The target is a DnaA/Hda family protein from Alphaproteobacteria.

Target sequence: MSAQLAFRWDARISHGRTDFVVSAGNAAPVGLIEAWPNWPGRTLALCGPAGCGKSHLANVWADEIGEVLRLQLADLTEARVSRLTGGENILIDDAGVPVDEAALFHLLNLLKSGGGSLLMAARTAPARWKTRLPDLASRLRAVTVAQFDLPDDDLLAALLHKHFRDRQLDVGDAVIRYLVPRMIRSGADAARLAEALDRAALARGQAVTVRLAGEVLASGQSGP

Starting binder: QFEELFKLYLQVFIYYIKKIIEEFKKKGLSKEELKKMYEQLIAIAKHLVKQFMFNVKNQLEAQ

Modelled complex:
Amino acid sequence: MSAQLAFRWDARISHGRTDFVVSAGNAAPVGLIEAWPNWPGRTLALCGPAGCGKSHLANVWADEIGEVLRLQLADLTEARVSRLTGGENILIDDAGVPVDEAALFHLLNLLKSGGGSLLMAARTAPARWKTRLPDLASRLRAVTVAQFDLPDDDLLAALLHKHFRDRQLDVGDAVIRYLVPRMIRSGADAARLAEALDRAALARGQAVTVRLAGEVLASGQSGP
Amino acid sequence: QFEELFKLYLQVFIYYIKKIIEEFKKKGLSKEELKKMYEQLIAIAKHLVKQFMFNVKNQLEAQ
């Protein structure tokens, strides 16, 4: 079987050592972020299911630039757009069908003419949002989409390695091989498991073992 | 229309070619590492083609 490999990203949009791991399943999103500001129409949409990494990648972009205006579509109004210059870099996390369609249409035009950029993170592609304003629908069809898949095994293993290293935990490969098929397939769960294992190992005065990993997985199954 | 989108994905692929080659130079160029490099490049190329076609189809179907 061809293995999909993960590697640590030392991209120019990251502050030194990466907080983001690149794999085949997220290569397009990462590469498109690296291509900023060269997005057709000045706009990029990161799309995928919850836990796929789209918000994390969006935050890496925003943190690297430093002067990013963070908005919610629910809070976007024509009055707010009128106060913008068009040179802004804007992140809209949790994007979807806009409340104020005219405001979003005008924002897209303003950024395109002003040289700013829009990054959106959404569950579904903007072209599939059910909008009433034909001019907005046409513009949304042209938005470039970077589609995330759920993390593959190599990415989850790499994320676990990263989180254990960040906590200075010496964790054997057998533990990671045990966790990957049994965990929730998200970066958030990798971070949660590393924290829980760190705390459990410290509390018991023992190394992180497969048995301890099994206990942590079992205790983490209860609801929200 | 799709020319700008194609140029963008080509830019991304060239970025990954350079990045992966640089990463594997750091590790040395053993036969095993060269095989891993090829596997990563092929996987990324397939992913980028899939993503490019997704955007083309999405734009055509959303008409």

All structures and effects on binding described here are computed, and none has been tested experimentally.

## Mutant 1

Lys19Arg, Lys36Leu and His47Phe in the binder are expected to lower affinity for the target. His47, on the second helix, hydrogen-bonds to the backbone of target Ala24 and Ala28. Phenylalanine covers much the same surface but cannot make those bonds, a likely cost. Arg19 trades one backbone partner for another, and position 36 has no steady contact either way.

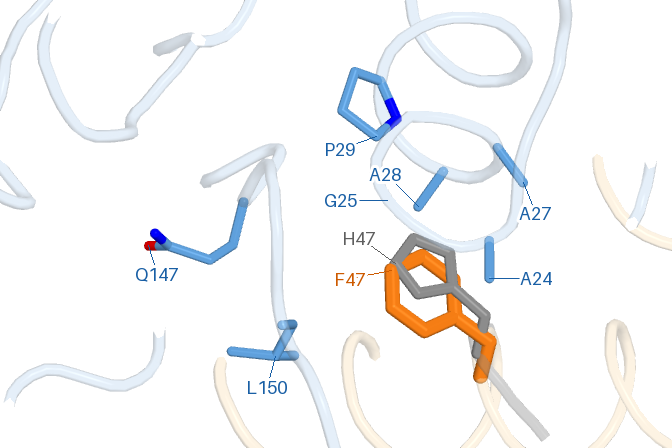
His47Phe near target Ala24, Gly25, Ala27 and Ala28, with the old side chain gray, the new one orange and the target blue. Throughout, dashed lines are the polar contacts of just the one model drawn; the text follows the consensus of the predictions, so the two can differ.

## Mutant 2

Introduced together, Tyr15Arg, Tyr16Gln, Phe54Arg and Glu61Ala are a predicted setback for binding. Tyr16, on the first helix, lies against target Phe7, Val22, Ala27 and Gly31; glutamine keeps only a hydrogen bond to the Ala27 backbone. Arg54 leaves target Val145 and pairs with Asp149, which apparently cannot offset the losses, including Glu61's salt bridge to target Arg128.

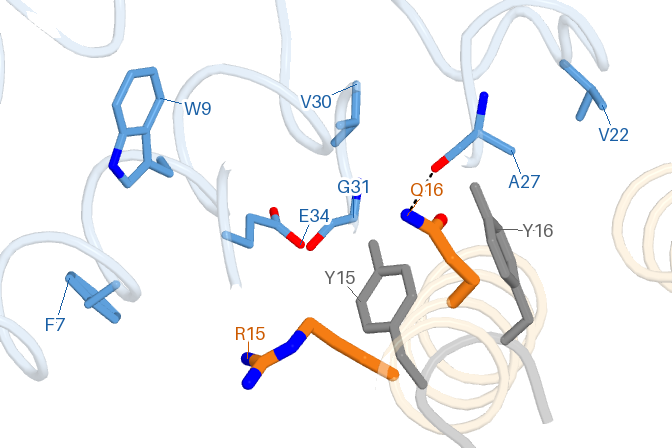
Tyr16Gln and Tyr15Arg near target Phe7, Val22, Ala27, Gly31 and Glu34.

## Mutant 3

By the model's reckoning, the Val12Arg, Lys19Tyr, Leu48Ala, Ala62Arg mutant binds far more weakly than the baseline. It cannot be placed reliably on the target. Binder Val12 sits against target Gly31 and Leu32, where a long, charged arginine probably has no room, and Ala48 would offer less cover to target Ala28.

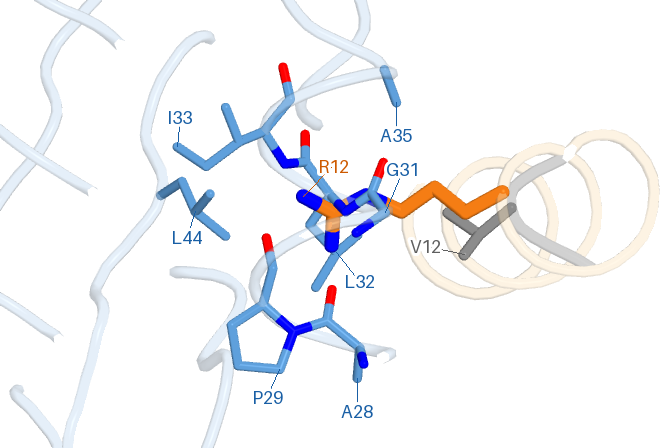
Val12Arg, laid onto the earlier design's pose, near target Gly31, Leu32 and Ala35.

## Mutant 4

Glu39Arg, Leu48Phe, Asn58Asp and Glu61Asp are expected to reduce affinity. Both new aspartates pair with target Arg128, and Phe48 touches target Ala27 as well as Ala28, yet binder Tyr15 and Gln59 lose their contacts. The ring at 48 may disturb the fit, but the contacts give no clear explanation.

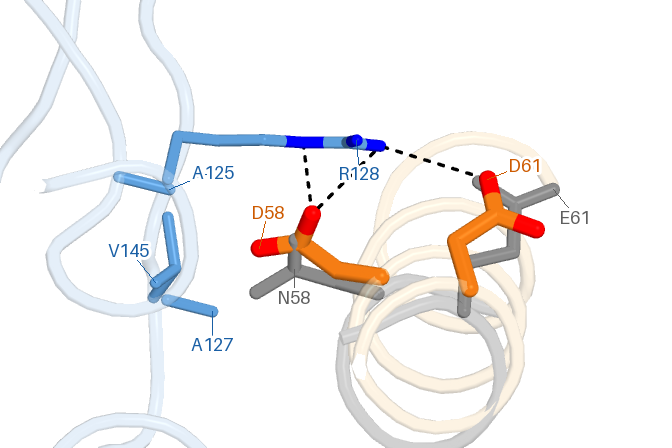
Asn58Asp and Glu61Asp near target Ala125, Ala127 and Arg128.

## Mutant 5

In this binder, Lys36Glu, Ile44Phe and Gln51Asn are a predicted improvement, and all three enter the baseline. Phe44 extends isoleucine's contact with target Ala27 to the Ser23–Ala24 loop, and Glu36 reaches target Ser2. Asn51 keeps glutamine's contacts, including the hydrogen bond to the target's Gln147 backbone, with a shorter side chain that may cost less to immobilize. The credit cannot be divided.

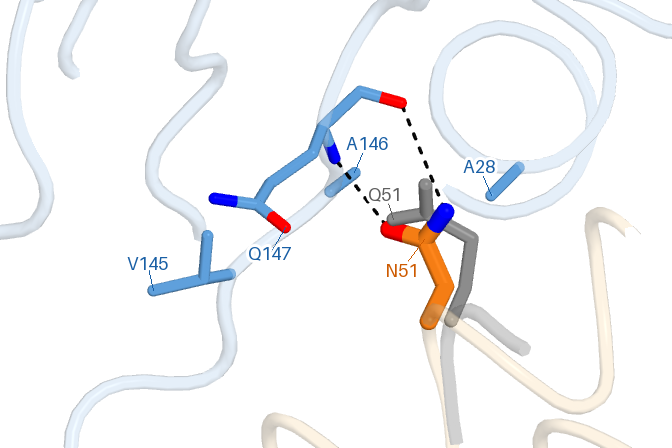
Gln51Asn near target Ala28, Val145 and Gln147.

## Mutant 6

With Glu4Gln, Gln40Met and Leu48Gln, the modelled binding is far weaker than the baseline's. No dependable arrangement of the complex emerges. Methionine cannot reproduce Gln40's hydrogen bonds to the backbone of target Ala3 and Leu5, and Gln48 would put a polar amide against the methyl groups of target Ala27 and Ala28. Either could be damaging.

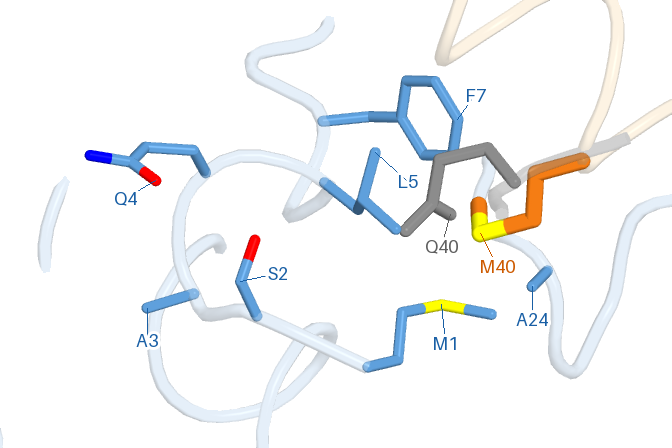
Gln40Met near target Ala3, Gln4 and Leu5.

## Mutant 7

Tyr15Val, Tyr16Met and Glu39Ser are expected to lower affinity. Val15 no longer reaches target Glu34. Met16 still touches target Ala27 and Gly31 and adds Trp9, but loses tyrosine's backbone hydrogen bonds, suggesting that nonpolar contact alone is insufficient here. Position 39 remains without a steady partner.

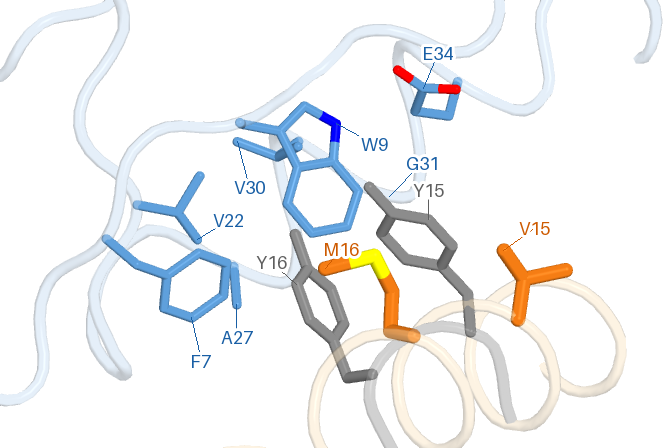
Tyr16Met and Tyr15Val near target Trp9, Ala27, Gly31 and Glu34.

## Mutant 8

Together, Phe24Val, Asn51Gln and Phe54Lys are a large predicted setback. Val24 loses target Leu5, and Lys54 gives up the ring's contacts with target Ala125 and Val145, only grazing Gln147. Gln51 keeps the same partners as asparagine. Lost nonpolar contact is one possible cause, though the longer amide could also matter.

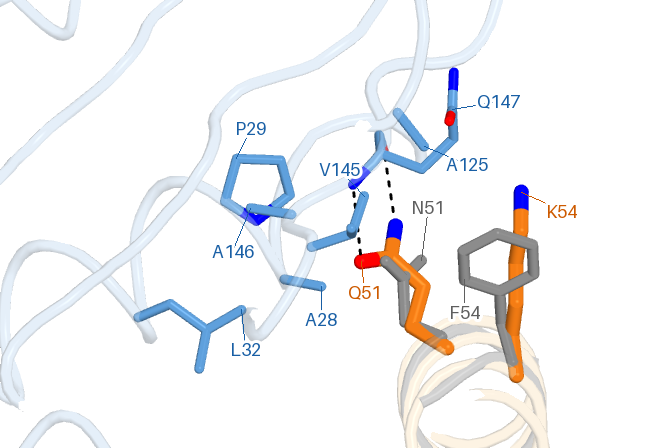
Asn51Gln and Phe54Lys near target Ala28, Ala125, Val145 and Gln147.

## Mutant 9

By the model's estimate, the Glu23Met, Glu36Lys, Phe44Ile, Phe54Gln mutant binds about as well as the baseline, which stays in place. Ile44 leaves the target's Ser23–Ala24 loop but touches Phe7 and Ala27, while Gln54 only brushes target Val145 and Gln147. Neither ring seems indispensable. Of the changes from mutant 5, only Asn51 survives, which hints at its value without isolating it.

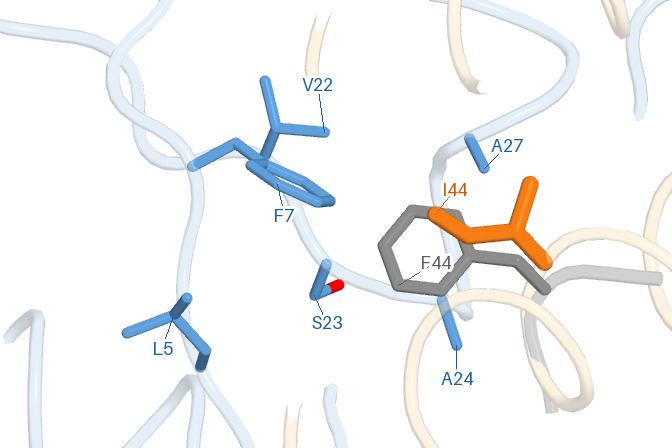
Phe44Ile near target Phe7, Ser23, Ala24 and Ala27.

## Mutant 10

Lys19Ala, Gln40Glu, Phe44Tyr and Glu61Lys are expected to lower affinity sharply. The binder shifts on the target. Glu40 forms a salt bridge with target Arg8 but loses the backbone bonds to Ala3 and Leu5, Tyr44 retains only target Ala27, and binder Tyr16 loses its hydrogen bond to that residue. The new charge pair seems poor compensation for the displacement.

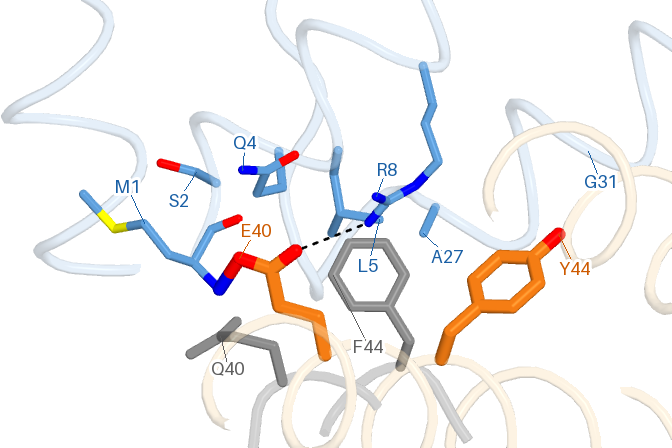
Gln40Glu and Phe44Tyr near target Met1, Gln4, Arg8 and Ala27.

## Mutant 11

Introduced into the baseline, Phe24Thr, Ala43Leu and Gln59Glu are predicted to be neutral, and are not kept. Positions 43 and 59 only skim the target before and after. Thr24 loses target Leu5, so that contact appears dispensable and is unlikely to explain mutant 8 by itself.

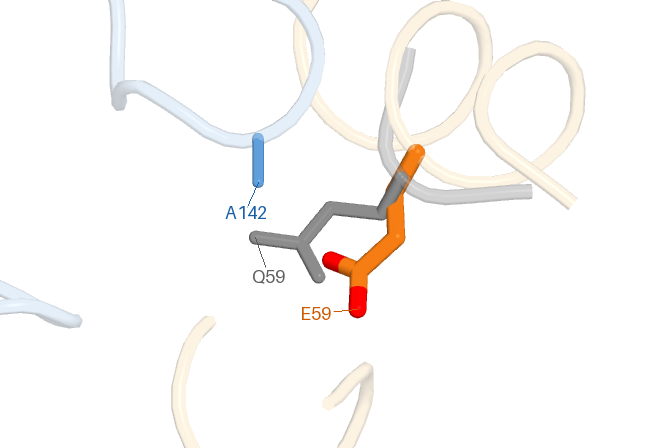
Gln59Glu near target Ala142.

## Mutant 12

The Val12Ala, Ile14Ser, Tyr15Phe, Tyr16His mutant is computed to bind more strongly than the baseline, and replaces it. Ala12 still meets target Gly31, Phe15 adds target Trp9 to its Glu34 contact, and His16 keeps the hydrogen bond to the target's Ala27 backbone while resting against Val30. Ser14, like isoleucine, makes no steady contact.

Smaller side chains at 12 and 16 may let the first helix settle better, consistent with binder Gln11 gaining contact with target Ala35 and a hydrogen bond to Asn38. No single change can be credited.

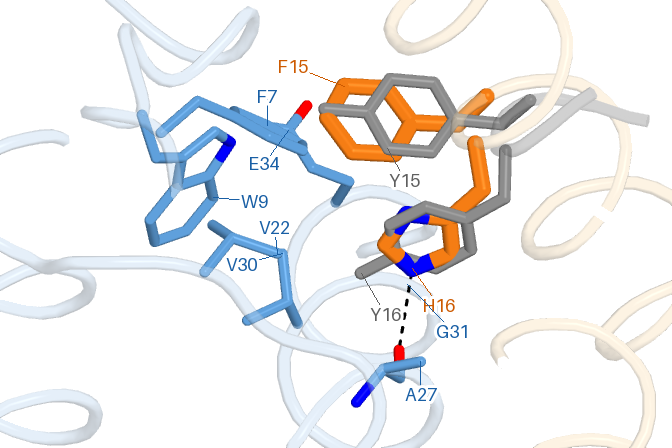
Tyr16His and Tyr15Phe near target Trp9, Ala27, Val30 and Glu34.

## Mutant 13

Leu8Asn, Phe15Tyr, Phe24Leu and Asn51Ser are expected to reduce affinity. Asn8 bonds to the backbone of target Asn38 but abandons Leu32 and Pro40, a nonpolar patch better suited to leucine. Ser51 seems too short to keep the bond to the target's Gln147 backbone. Tyr15's new bond to the backbone of target Asp10 apparently does not make up the difference.

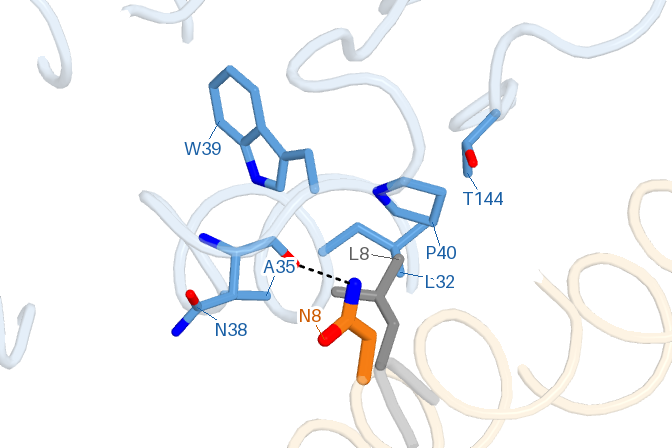
Leu8Asn near target Leu32, Ala35, Asn38 and Pro40.

## Mutant 14

In combination, Gln1Asp, Glu23Asn, Ala43Gly and Phe44Gly are a predicted setback. Phe44 spans target Phe7, Val22, Ser23, Ala24 and Ala27, and glycine leaves that surface almost uncovered. Asn23 loses target Phe7, and binder His16 comes away from target Ala27 and Val30. Adjacent glycines may also loosen the second helix.

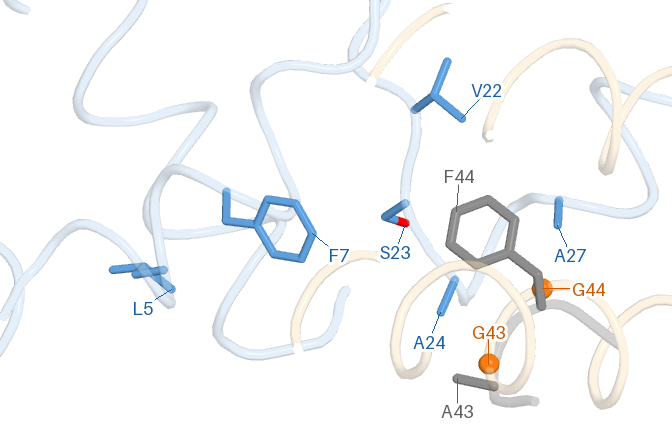
Phe44Gly and Ala43Gly near target Phe7, Val22, Ser23, Ala24 and Ala27.

## Mutant 15

By the model's reckoning, the Glu4Ile, Phe54Tyr, Asn55Leu mutant is a weaker binder than the baseline. Ile4 and Tyr54 keep their predecessors' contacts with target Pro40 and Val145, respectively. Leu55 still lies along target Thr144 and Val145 but cannot make asparagine's hydrogen bond to the Val145 backbone, the most evident local loss.

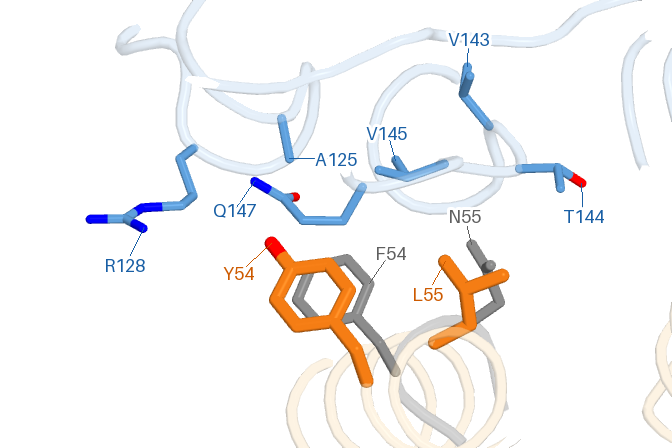
Asn55Leu and Phe54Tyr near target Thr144 and Val145.

## Mutant 16

Lys27Arg, Leu48Tyr and Asn55Phe are expected to lower affinity greatly. Tyr48 bonds to the backbone of target Ala27 while binder His16 loses its own bond there, perhaps crowded out by the larger ring. Phe55 loses target Val145 altogether, backbone bond included. Arg27 stays at the fringe of the interface.

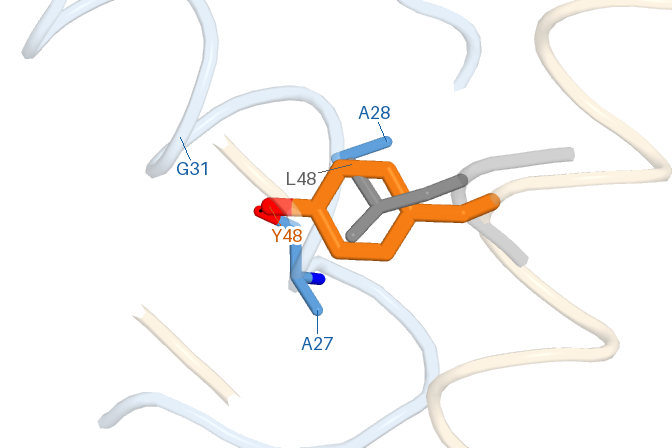
Leu48Tyr near target Ala27, Ala28 and Gly31.

## Mutant 17

Introduced together, Ala12Ser, His16Gln, Ala43Trp and His47Val are a severe predicted setback. The model finds no trustworthy placement. In the baseline, His47 lies along target residues Ala24 to Ala28 and bonds to the backbone of Gly25, Ala28 and Gln147, which valine's side chain cannot do. Tryptophan's bulk beside target Ala24 may add to the trouble.

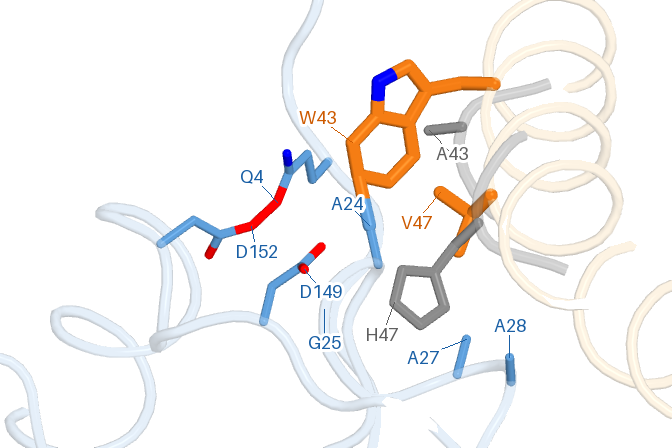
His47Val and Ala43Trp near target Ala24, Gly25, Ala27 and Ala28.

## What the target wants

The best design overall is mutant 12, predicted to bind better than the start. It carries Val12Ala, Ile14Ser, Tyr15Phe, Tyr16His, Lys36Glu, Ile44Phe and Gln51Asn.

Final binder: QFEELFKLYLQAFSFHIKKIIEEFKKKGLSKEELKEMYEQLIAFAKHLVKNFMFNVKNQLEAQ

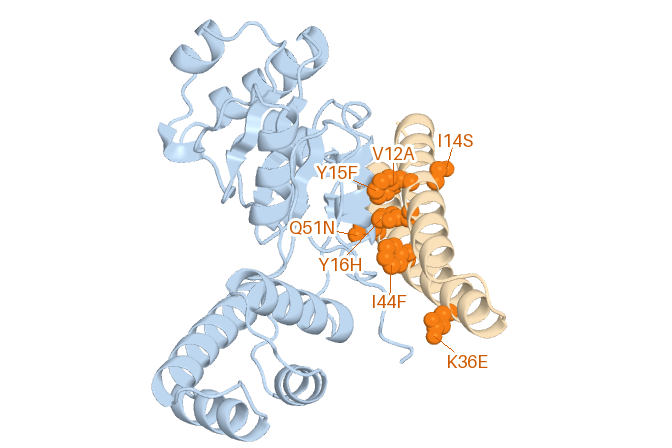
The whole final complex, with the target pale blue, the binder pale orange and side chains that differ from the start as orange spheres.

Because every mutant combines changes, preferences at single positions are inferences. The predictions favor polar side chains that reach the target's exposed backbone: histidine at binder position 16 for target Ala27, histidine at 47 for Gly25, Ala28 and Gln147, and asparagines at 51 and 55 for Gln147 and Val145.

Around these, they favor well-fitted nonpolar groups: leucine at 8 against target Leu32 and Pro40, a small residue at 12 against Gly31, phenylalanine at 15 beside Trp9, phenylalanine or isoleucine at 44 by Phe7 and Ala27, and leucine at 48 over Ala27 and Ala28. Glutamine is the safest choice at 40, beside target Leu5.

The predictions argue against a long, charged residue at 12, smaller, polar or aromatic replacements for Leu48, glycine at 44, positive charge at 54, and nonpolar substitutes at 16, 47 or 55. They also give no support to trading this close fit for extra salt bridges at the edge.